A binding site built mostly from helices asks a nanobody to cover nonpolar side chains while accommodating the polar groups between them. On DNA repair protein RadC from Lentisphaera, leucine, isoleucine and tyrosine lie among histidines, serines, threonines and an aspartate. Burying the former can favor association, but stripping water from the latter has a cost unless they find new partners.

The target sequence, possibly a single domain of the protein: MIEFETLNVEQGVRYTNDNLDLYKTILVSFYEDYKDAFIKLTQLSNNDLESCHILAHSLKGTTAIIGSEQLPPLFYAIETAAKENSTELATCIEAVKEPFSAMINELKAKGFSE

The starting nanobody: QVQLVESGGGLVQAGDSLTLSCAASGRTSSIKTMGWFRQHPGKEREFVASILWYGDYTYYADSVKGRFTISRDDVKNMVYLQMNSLKPEDTAVYYCAAALFFGIGGDEDLYYYWGQGTQVTVSS

A model of the two together, with the target as the first chain:
């Protein structure tokens, strides 16, 4: 059984109908697709608010599916702030930086990078 | 950025079969999961089936297991729902939906793009 500090693996595997091999594949795909997502969110928040909203929505969903408990509410805040063009958007993005980096670093350290 | 168009709905008799199709266009390379949902008159939309891009993994609502089959054609950017042994309770508007990440099962909040729906009516 793989274990993470940043992910509830039991919940993530449950979302795959108890398919551990699929769960591991999803983790690799997540890393490939989203390892630089914090930088991308920041850039989009200044240049393309609709794309920022779409990316935040995707991150809310996919971090929940892989078993993050901490990240989905943070991406929900970003999603909402982007949709409403809120002055709080930059603050919401900054709030996700450390917990997102911790999860990405753990994925890499446990061998889910390319 | 992604457009989904359903087709193949109609009026059928109980026990008949029907195939729904969903054509995806636009930036389809970003799609990771396709799903079918349905909405009965006066009710909330409910999950029917989903298929993941990787490995062609499929998931079904209990009410349709063994009767419905979801499949896809990567070359044509099509997703299909084969519906067999149809019952009057299958009468609904059927929606195709797409998610931009690997999602399993029926949480409609996972799906970002939605089609307009196609009506299926099953008479007894």
């Amino acid at each position: 059984m793989i274990e993470f500090e940043t992910l509830n693996v039991e919940q993530g595997v449950r979302y795959t109908n108890d398919n551990l091999d699929l769960y591991k594949t999803i983790l690799v795909s997540f890393y490939e697709d989203y390892k630089d997502a914090f930088i991308k969110l920041t850039q989009l928040s200044n240049n393309d608010l609709e794309s920022c909203h779409i990316l935040a929505h995707s991150l809310k969903g996919t971090t929940a599916i892989i078993g993050s408990e901490q990240l989905p509410p943070l991406f929900y805040a970003i999603e909402t702030a982007a949709k409403e063009n809120s002055t709080e958007l930059a603050t919401c993005i900054e709030a996700v930086k450390e917990p997102f980096s911790a999860m990405i670093n753990e994925l890499k350290a446990k061998g889910f990078s390319e | 950025q992604v457009q989904l168009v359903e087709s193949g709905g109609g009026l059928v008799q109980a026990g008949d079969s029907l195939t729904l199709s969903c054509a995806a266009s636009g930036r389809t390379s970003s799609i990771k999961t396709m799903g079918w949902f349905r909405q009965h008159p006066g009710k909330e939309r409910e999950f029917v089936a989903s298929i993941l891009w990787y490995g062609d993994y499929t998931y079904y609502a209990d009410s349709v297991k063994g009767r419905f089959t979801i499949s896809r054609d990567d070359v044509k950017n099509m997703v299909y729902l084969q519906m067999n042994s149809l019952k009057p309770e299958d009468t609904a508007v059927y929606y195709c939906a797409a998610a931009l990440f690997f999602g399993i099962g029926g949480d409609e909040d996972l799906y970002y793009y939605w089609g307009q729906g196609t009506q299926v009516t099953v008479s007894s």

Residues are numbered sequentially along each chain, without an antibody numbering scheme. All structures and effects on binding are computed, and none has been checked by experiment.

At the start, the binder's K32 in CDR1 forms a salt bridge with target D33. In CDR2, L52 and Y57 meet target L22, and Y54 meets T25. CDR3 stretches from target Y15 and T16 across I26 and S29 to the helix bearing H53 through T62. Each round is compared with the working design, the best ranked so far.

## Round 1: Y112L

With Y112L in CDR3, predicted affinity is much higher, and the edit is kept. The tyrosine hydrogen-bonds to target H53 and lies against H53, I54 and H57, whereas leucine only grazes H57 and S58. The pose shifts: binder Y59 gains target T16, and binder F101 exchanges S58 and G61 for I26 and S29. Since local contact shrinks, the benefit probably comes from this reseating.

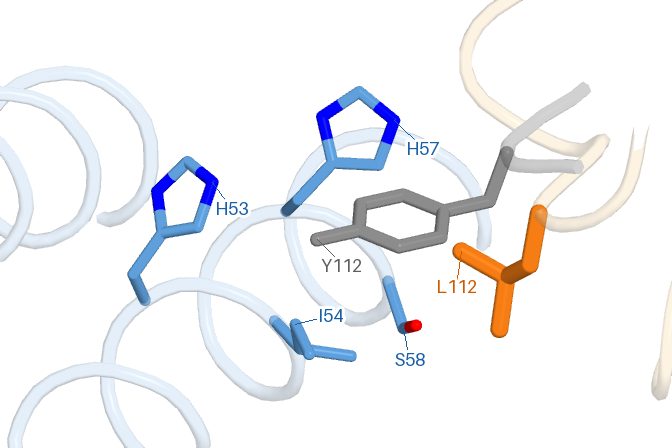
Y112L beside target H53, I54, H57 and S58, with the old side chain gray, the new one orange and target residues blue. Only one of the repeated predictions is pictured each time, with dashes for its possible hydrogen bonds; the text counts only contacts that most of the models share.

## Round 2: L112S

L112S ranks far lower, so leucine stays. Serine keeps no lasting hold on the target, and binder Y59, F101 and D109 lose touch with target T16, I65 and K60, respectively. Even the leucine's light contact may help support the pose, a job for which a small polar group seems ill suited.

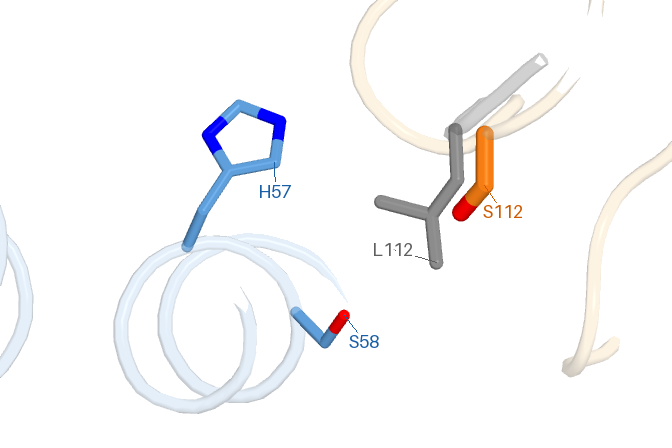
L112S with target H57 and S58.

## Round 3: F102E, D109E and L112Y

The CDR3 edits F102E, D109E and L112Y together give much lower predicted affinity and are dropped. Binder position 102 trades a ring against target I26 and S29 for a negative charge near D33. E109 retains the backbone hydrogen bond to target H57 but loses the salt bridge to K60. Y112 recovers its starting contacts, and F101 returns to S58 and G61. Charge repulsion is plausible, but this combination also undoes round 1, so the blame cannot be assigned.

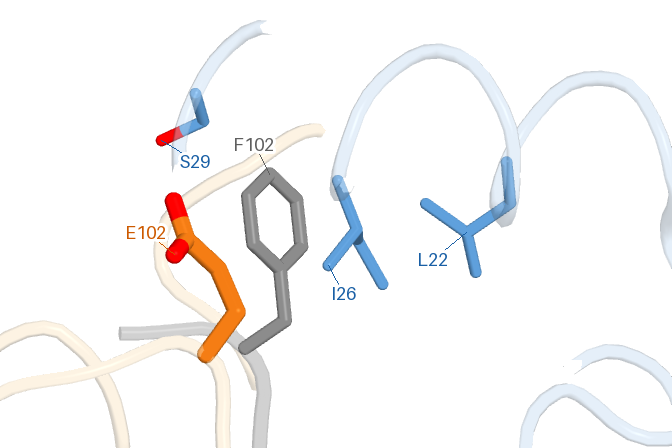
F102E with target L22, I26 and S29.

## Round 4: L110Q

Predicted affinity is lower with L110Q in CDR3, and the edit is set aside. Leucine covers target G61, T62 and I65, while glutamine merely brushes H57 and I65. Binder F101 also moves off target I26 and S29. A glycine leaves an opening on a helix surface, which, with an isoleucine beside it, probably suits a hydrocarbon better than an amide.

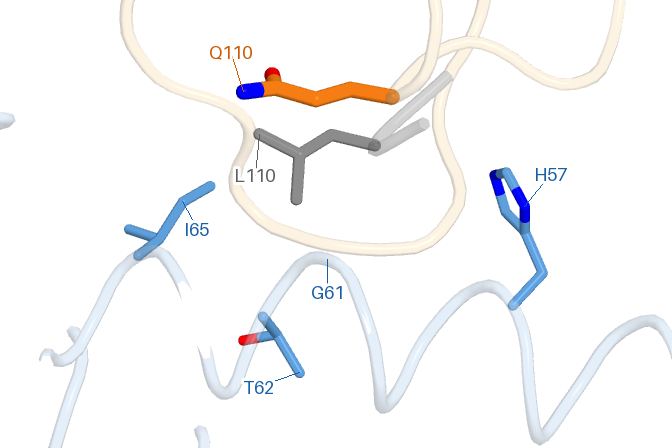
L110Q with target H57, G61, T62 and I65.

## Round 5: F101L

F101L in CDR3 ranks far below the working design and is discarded. The phenylalanine bridges target I26, S29, F30, Y34, T62 and I65. With leucine, the model finds no reliable placement for the binder, so the new contacts cannot be read. Both residues are hydrophobic, which suggests that the ring's size and flat shape matter.

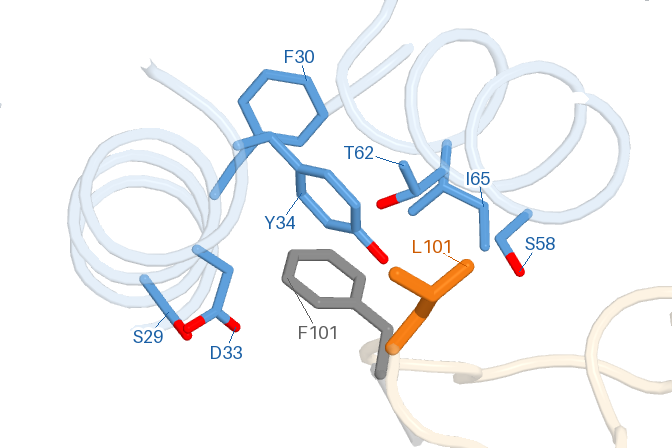
F101L with target S29, F30, D33, Y34, S58, T62 and I65.

## Round 6: D109N

D109N leaves predicted affinity essentially unchanged, and aspartate remains. Asparagine preserves the backbone hydrogen bond to target H57 and the contact with H57 and K60, losing only the salt bridge to K60. That charge pair seems to contribute little, as is common where water competes for both partners.

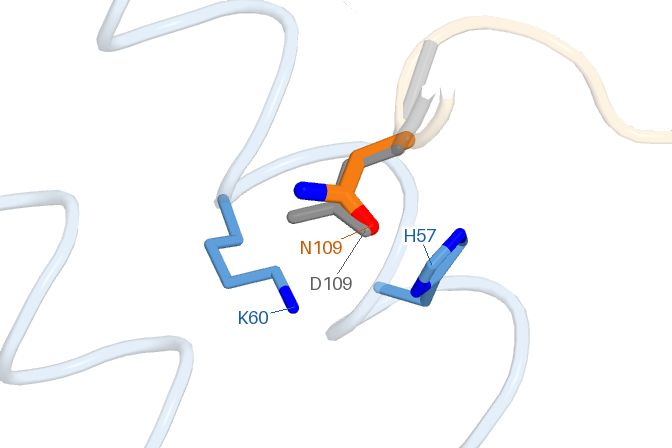
D109N with target H57 and K60.

## Round 7: Y59F

Y59F in CDR2 ranks higher and joins the working design. Both rings rest against target T16 and N17, so the contacts do not explain the gain. One possibility is that the tyrosine hydroxyl gives up water without finding a good partner, a cost phenylalanine avoids.

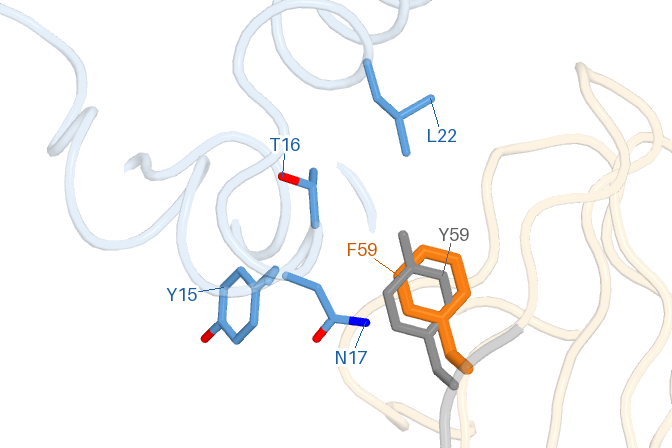
Y59F with target Y15, T16, N17 and L22.

## Round 8: I104P

For I104P in CDR3, predicted affinity is much lower, and isoleucine is retained. Isoleucine touches target Y15 and I65; proline keeps these and adds T16 and I26, while binder L112 settles against I54. The wider contact does not account for the loss. Proline restricts the backbone, perhaps in a way that this version of the loop accommodates poorly.

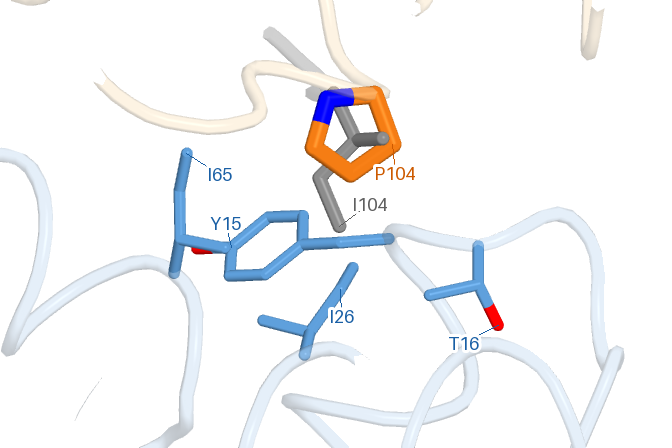
I104P with target Y15, T16, I26 and I65.

## Round 9: L112Y

L112Y ranks lower, so leucine is kept. Where leucine skims target I54 and S58, tyrosine leans on I54 but does not recover its earlier hydrogen bond to H53. The larger ring may be hard to seat in this pose, echoing the preference seen in round 1.

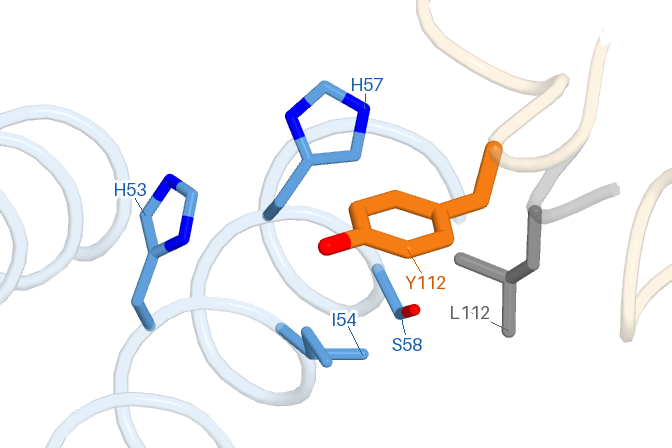
L112Y with target H53, I54, H57 and S58.

## Round 10: I104P, L110N and L112Y

Combining I104P, L110N and L112Y gives about the same predicted affinity, and the working design stands. P104 again reaches target Y15, T16, I26 and I65. N110 gives up the leucine's close fit over G61, T62 and I65, but Y112 regains its hydrogen bond to H53 and lies along H53, I54 and H57. Binder F101 moves toward S58 and G61. Edits at 104 and 112 that each lose alone thus break even in this company, suggesting that CDR3 positions act together.

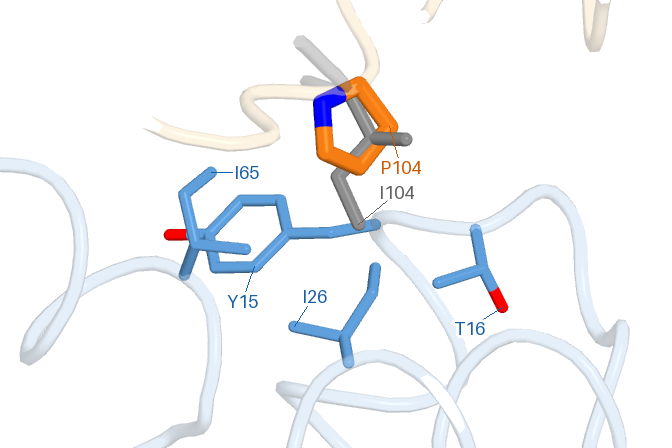
I104P with target Y15, T16, I26 and I65.

## Round 11: G103D

G103D in CDR3 ranks far lower and is not adopted. Neither residue makes persistent contact with the target, yet binder Y54, F59 and L110 lose target L22, N17 and I65, respectively, while I104 gains I26. The effect appears indirect: glycine may allow a backbone turn that aspartate distorts.

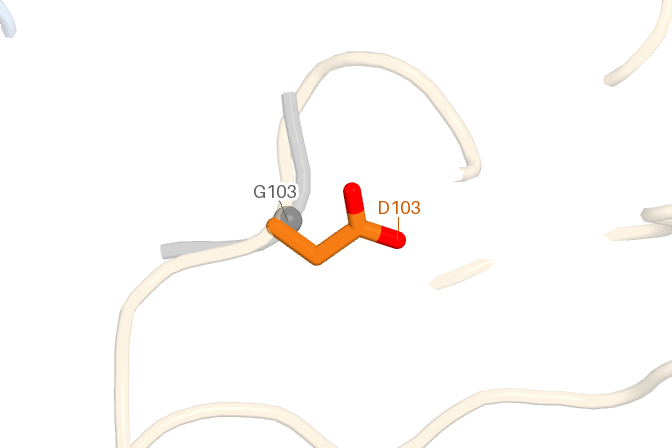
G103D, with no target residue near enough to be drawn.

## Round 12: F102Y, I104P and L112Y

With F102Y, I104P and L112Y, predicted affinity is higher, and all three are carried forward. Y102 covers target I26 and S29 as phenylalanine did. P104 adds T16 and I26 to the isoleucine's Y15 and I65, and Y112 replaces a glancing contact with a hydrogen bond to H53 and a fit along H53, I54 and H57. Binder F101 leaves I26, S29 and F30 for S58 and G61.

The arrangement resembles that of round 10, but with L110 intact. Proline and Y112 may favor the same seating of the loop, although no single edit can be credited.

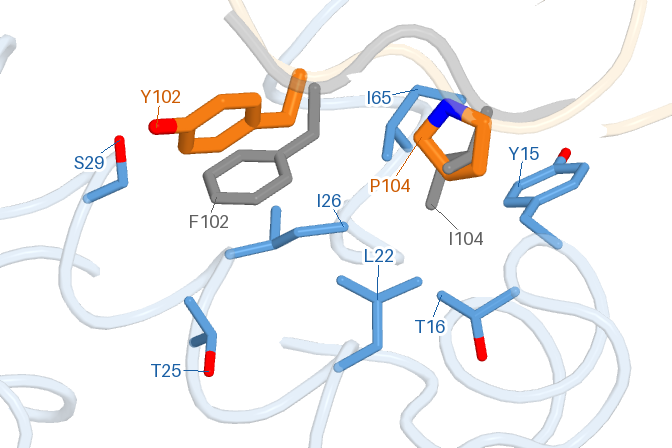
I104P and F102Y with target Y15, T16, L22, T25, I26, S29 and I65.

## Round 13: G103D

On the new working design, G103D gives much lower predicted affinity, and glycine stays. Either residue only grazes target I65. With aspartate, however, binder F101 swings back toward I26, S29 and F30, and Y112 loses its hydrogen bond to H53. Distant changes in both backgrounds point to a role for glycine in shaping the loop.

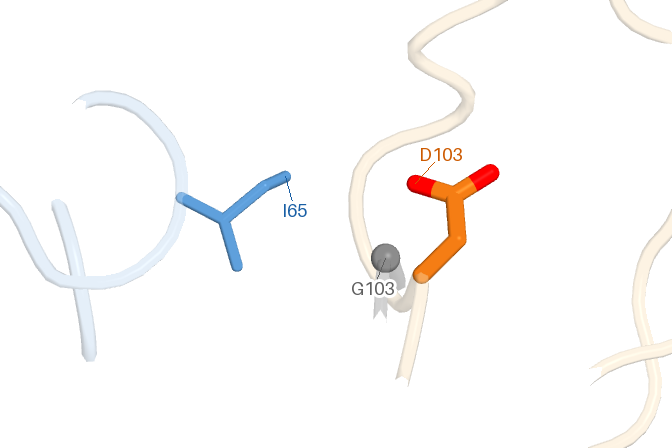
G103D with target I65.

## Round 14: F59Y

The reversal F59Y ranks far lower and is rejected. Contact with target T16 and N17 persists, again offering no explanation. The result agrees with round 7: the model prefers this ring without its hydroxyl in both backgrounds.

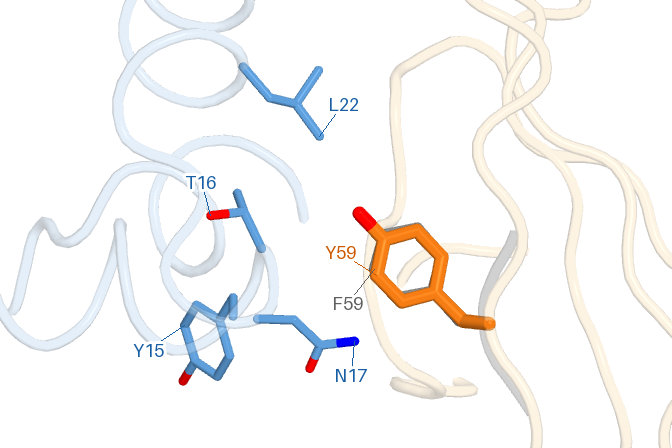
F59Y with target Y15, T16, N17 and L22.

## Round 15: G105T

Predicted affinity is much lower with G105T in CDR3, so glycine remains. A faint contact with target Y15 gives way to an equally faint one with I65. Binder L100 gains a backbone hydrogen bond to target Y34, but K32 loses its hydrogen bond to S29 and Y54 leaves L22. Branched threonine probably constrains the loop and displaces the other CDRs.

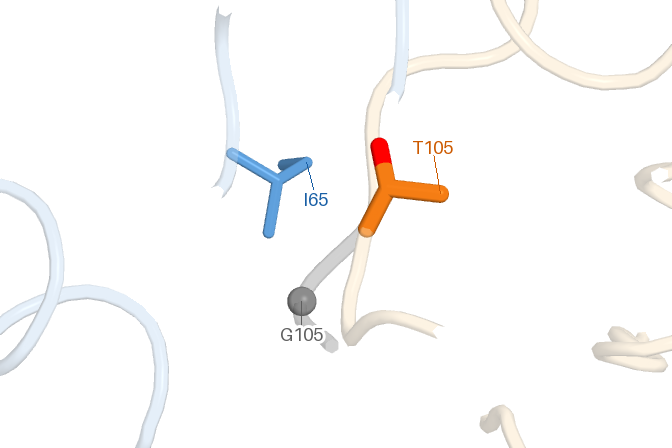
G105T with target I65.

## Round 16: L110N

L110N ranks lower and is left out. Leucine sits snugly on target G61 and I65, whereas asparagine only skims these and H57. Binder K32 also loses its hydrogen bond to target S29, and Y54 its contact with L22. As in round 4, an amide seems a poor substitute on this nonpolar patch.

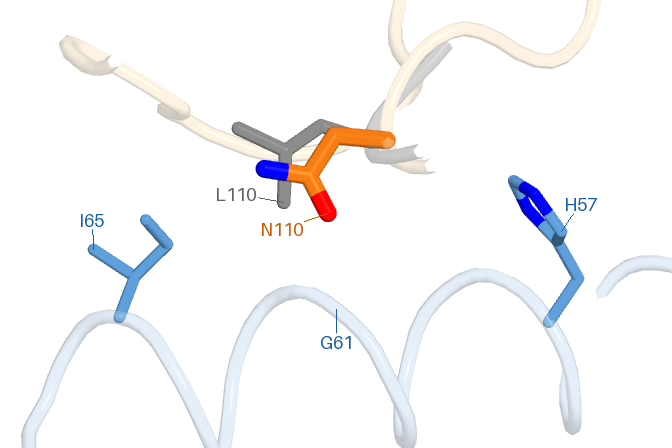
L110N with target H57, G61 and I65.

## Round 17: Y112F

Y112F makes no appreciable difference to predicted affinity, and tyrosine is retained. Phenylalanine still lies along target H53, I54 and H57 but cannot hydrogen-bond to H53. In this background, the ring appears to matter more than the hydroxyl.

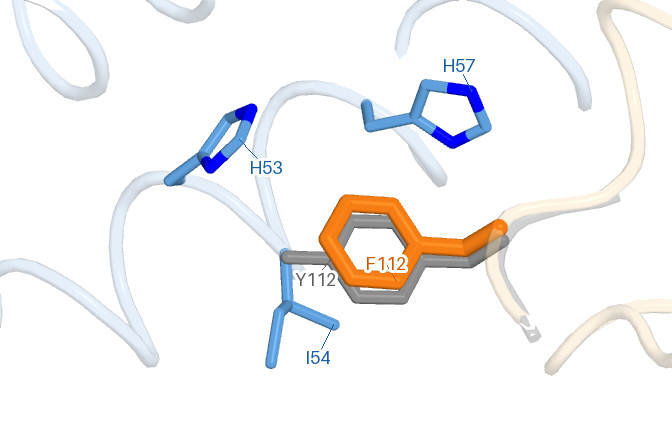
Y112F with target H53, I54 and H57.

## Round 18: Y102D

Y102D ranks about level with the working design, which keeps tyrosine. Aspartate stays against target I26 and replaces the ring's contact with S29 by a hydrogen bond, which may offset the lost surface. Position 102 therefore tolerates a negative charge here, a caution against blaming round 3 on charge alone.

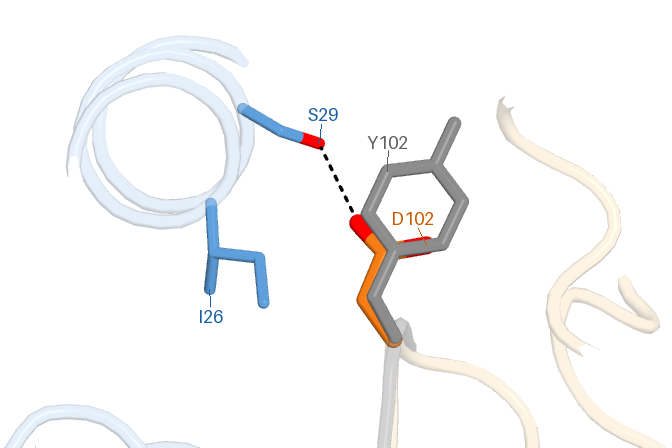
Y102D with target I26 and S29.

## What the target favors

The best design overall is that of round 12, which differs from the start by Y59F, F102Y and I104P. It ranks far higher than the starting nanobody, and its interface is modeled with confidence.

Its sequence: QVQLVESGGGLVQAGDSLTLSCAASGRTSSIKTMGWFRQHPGKEREFVASILWYGDYTFYADSVKGRFTISRDDVKNMVYLQMNSLKPEDTAVYYCAAALFYGPGGDEDLYYYWGQGTQVTVSS

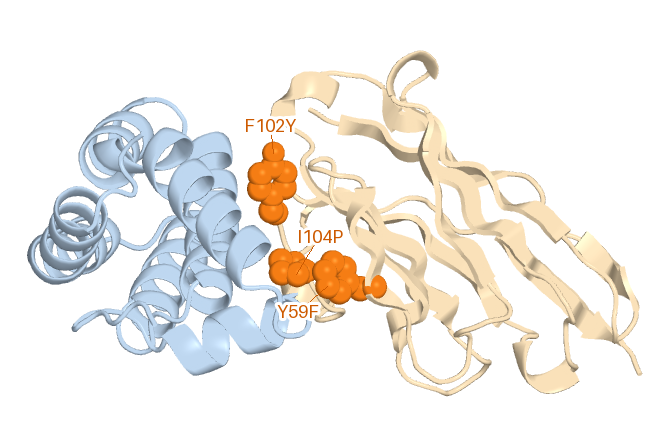
The final complex, with the target pale blue, the binder pale orange and side chains that differ from the start as orange spheres.

The predictions favor a largely nonpolar CDR3 face: phenylalanine at binder 101 against target S58, G61 and T62, and leucine at 110 over G61 and I65. In CDR2, they favor phenylalanine at 59 against target T16 and N17. Binder K32 pairs with target D33 and S29, and L52, Y54 and Y57 gather around L22, though these positions remain unvaried.

Binder positions 104 and 112 are best chosen together. With I104, leucine ranks above tyrosine at 112; the final combination places P104 against target Y15, T16, I26 and I65, and either tyrosine or phenylalanine along H53, I54 and H57. There is latitude at binder 102, which accepts tyrosine or aspartate, and at 109, where asparagine matches aspartate in the background tested.

The predictions disfavor shrinking F101 to leucine, an amide at 110, serine at 112 and a hydroxyl on the ring at 59. They also favor keeping G103 and G105, which scarcely contact the target but appear to let the loop position the residues that do.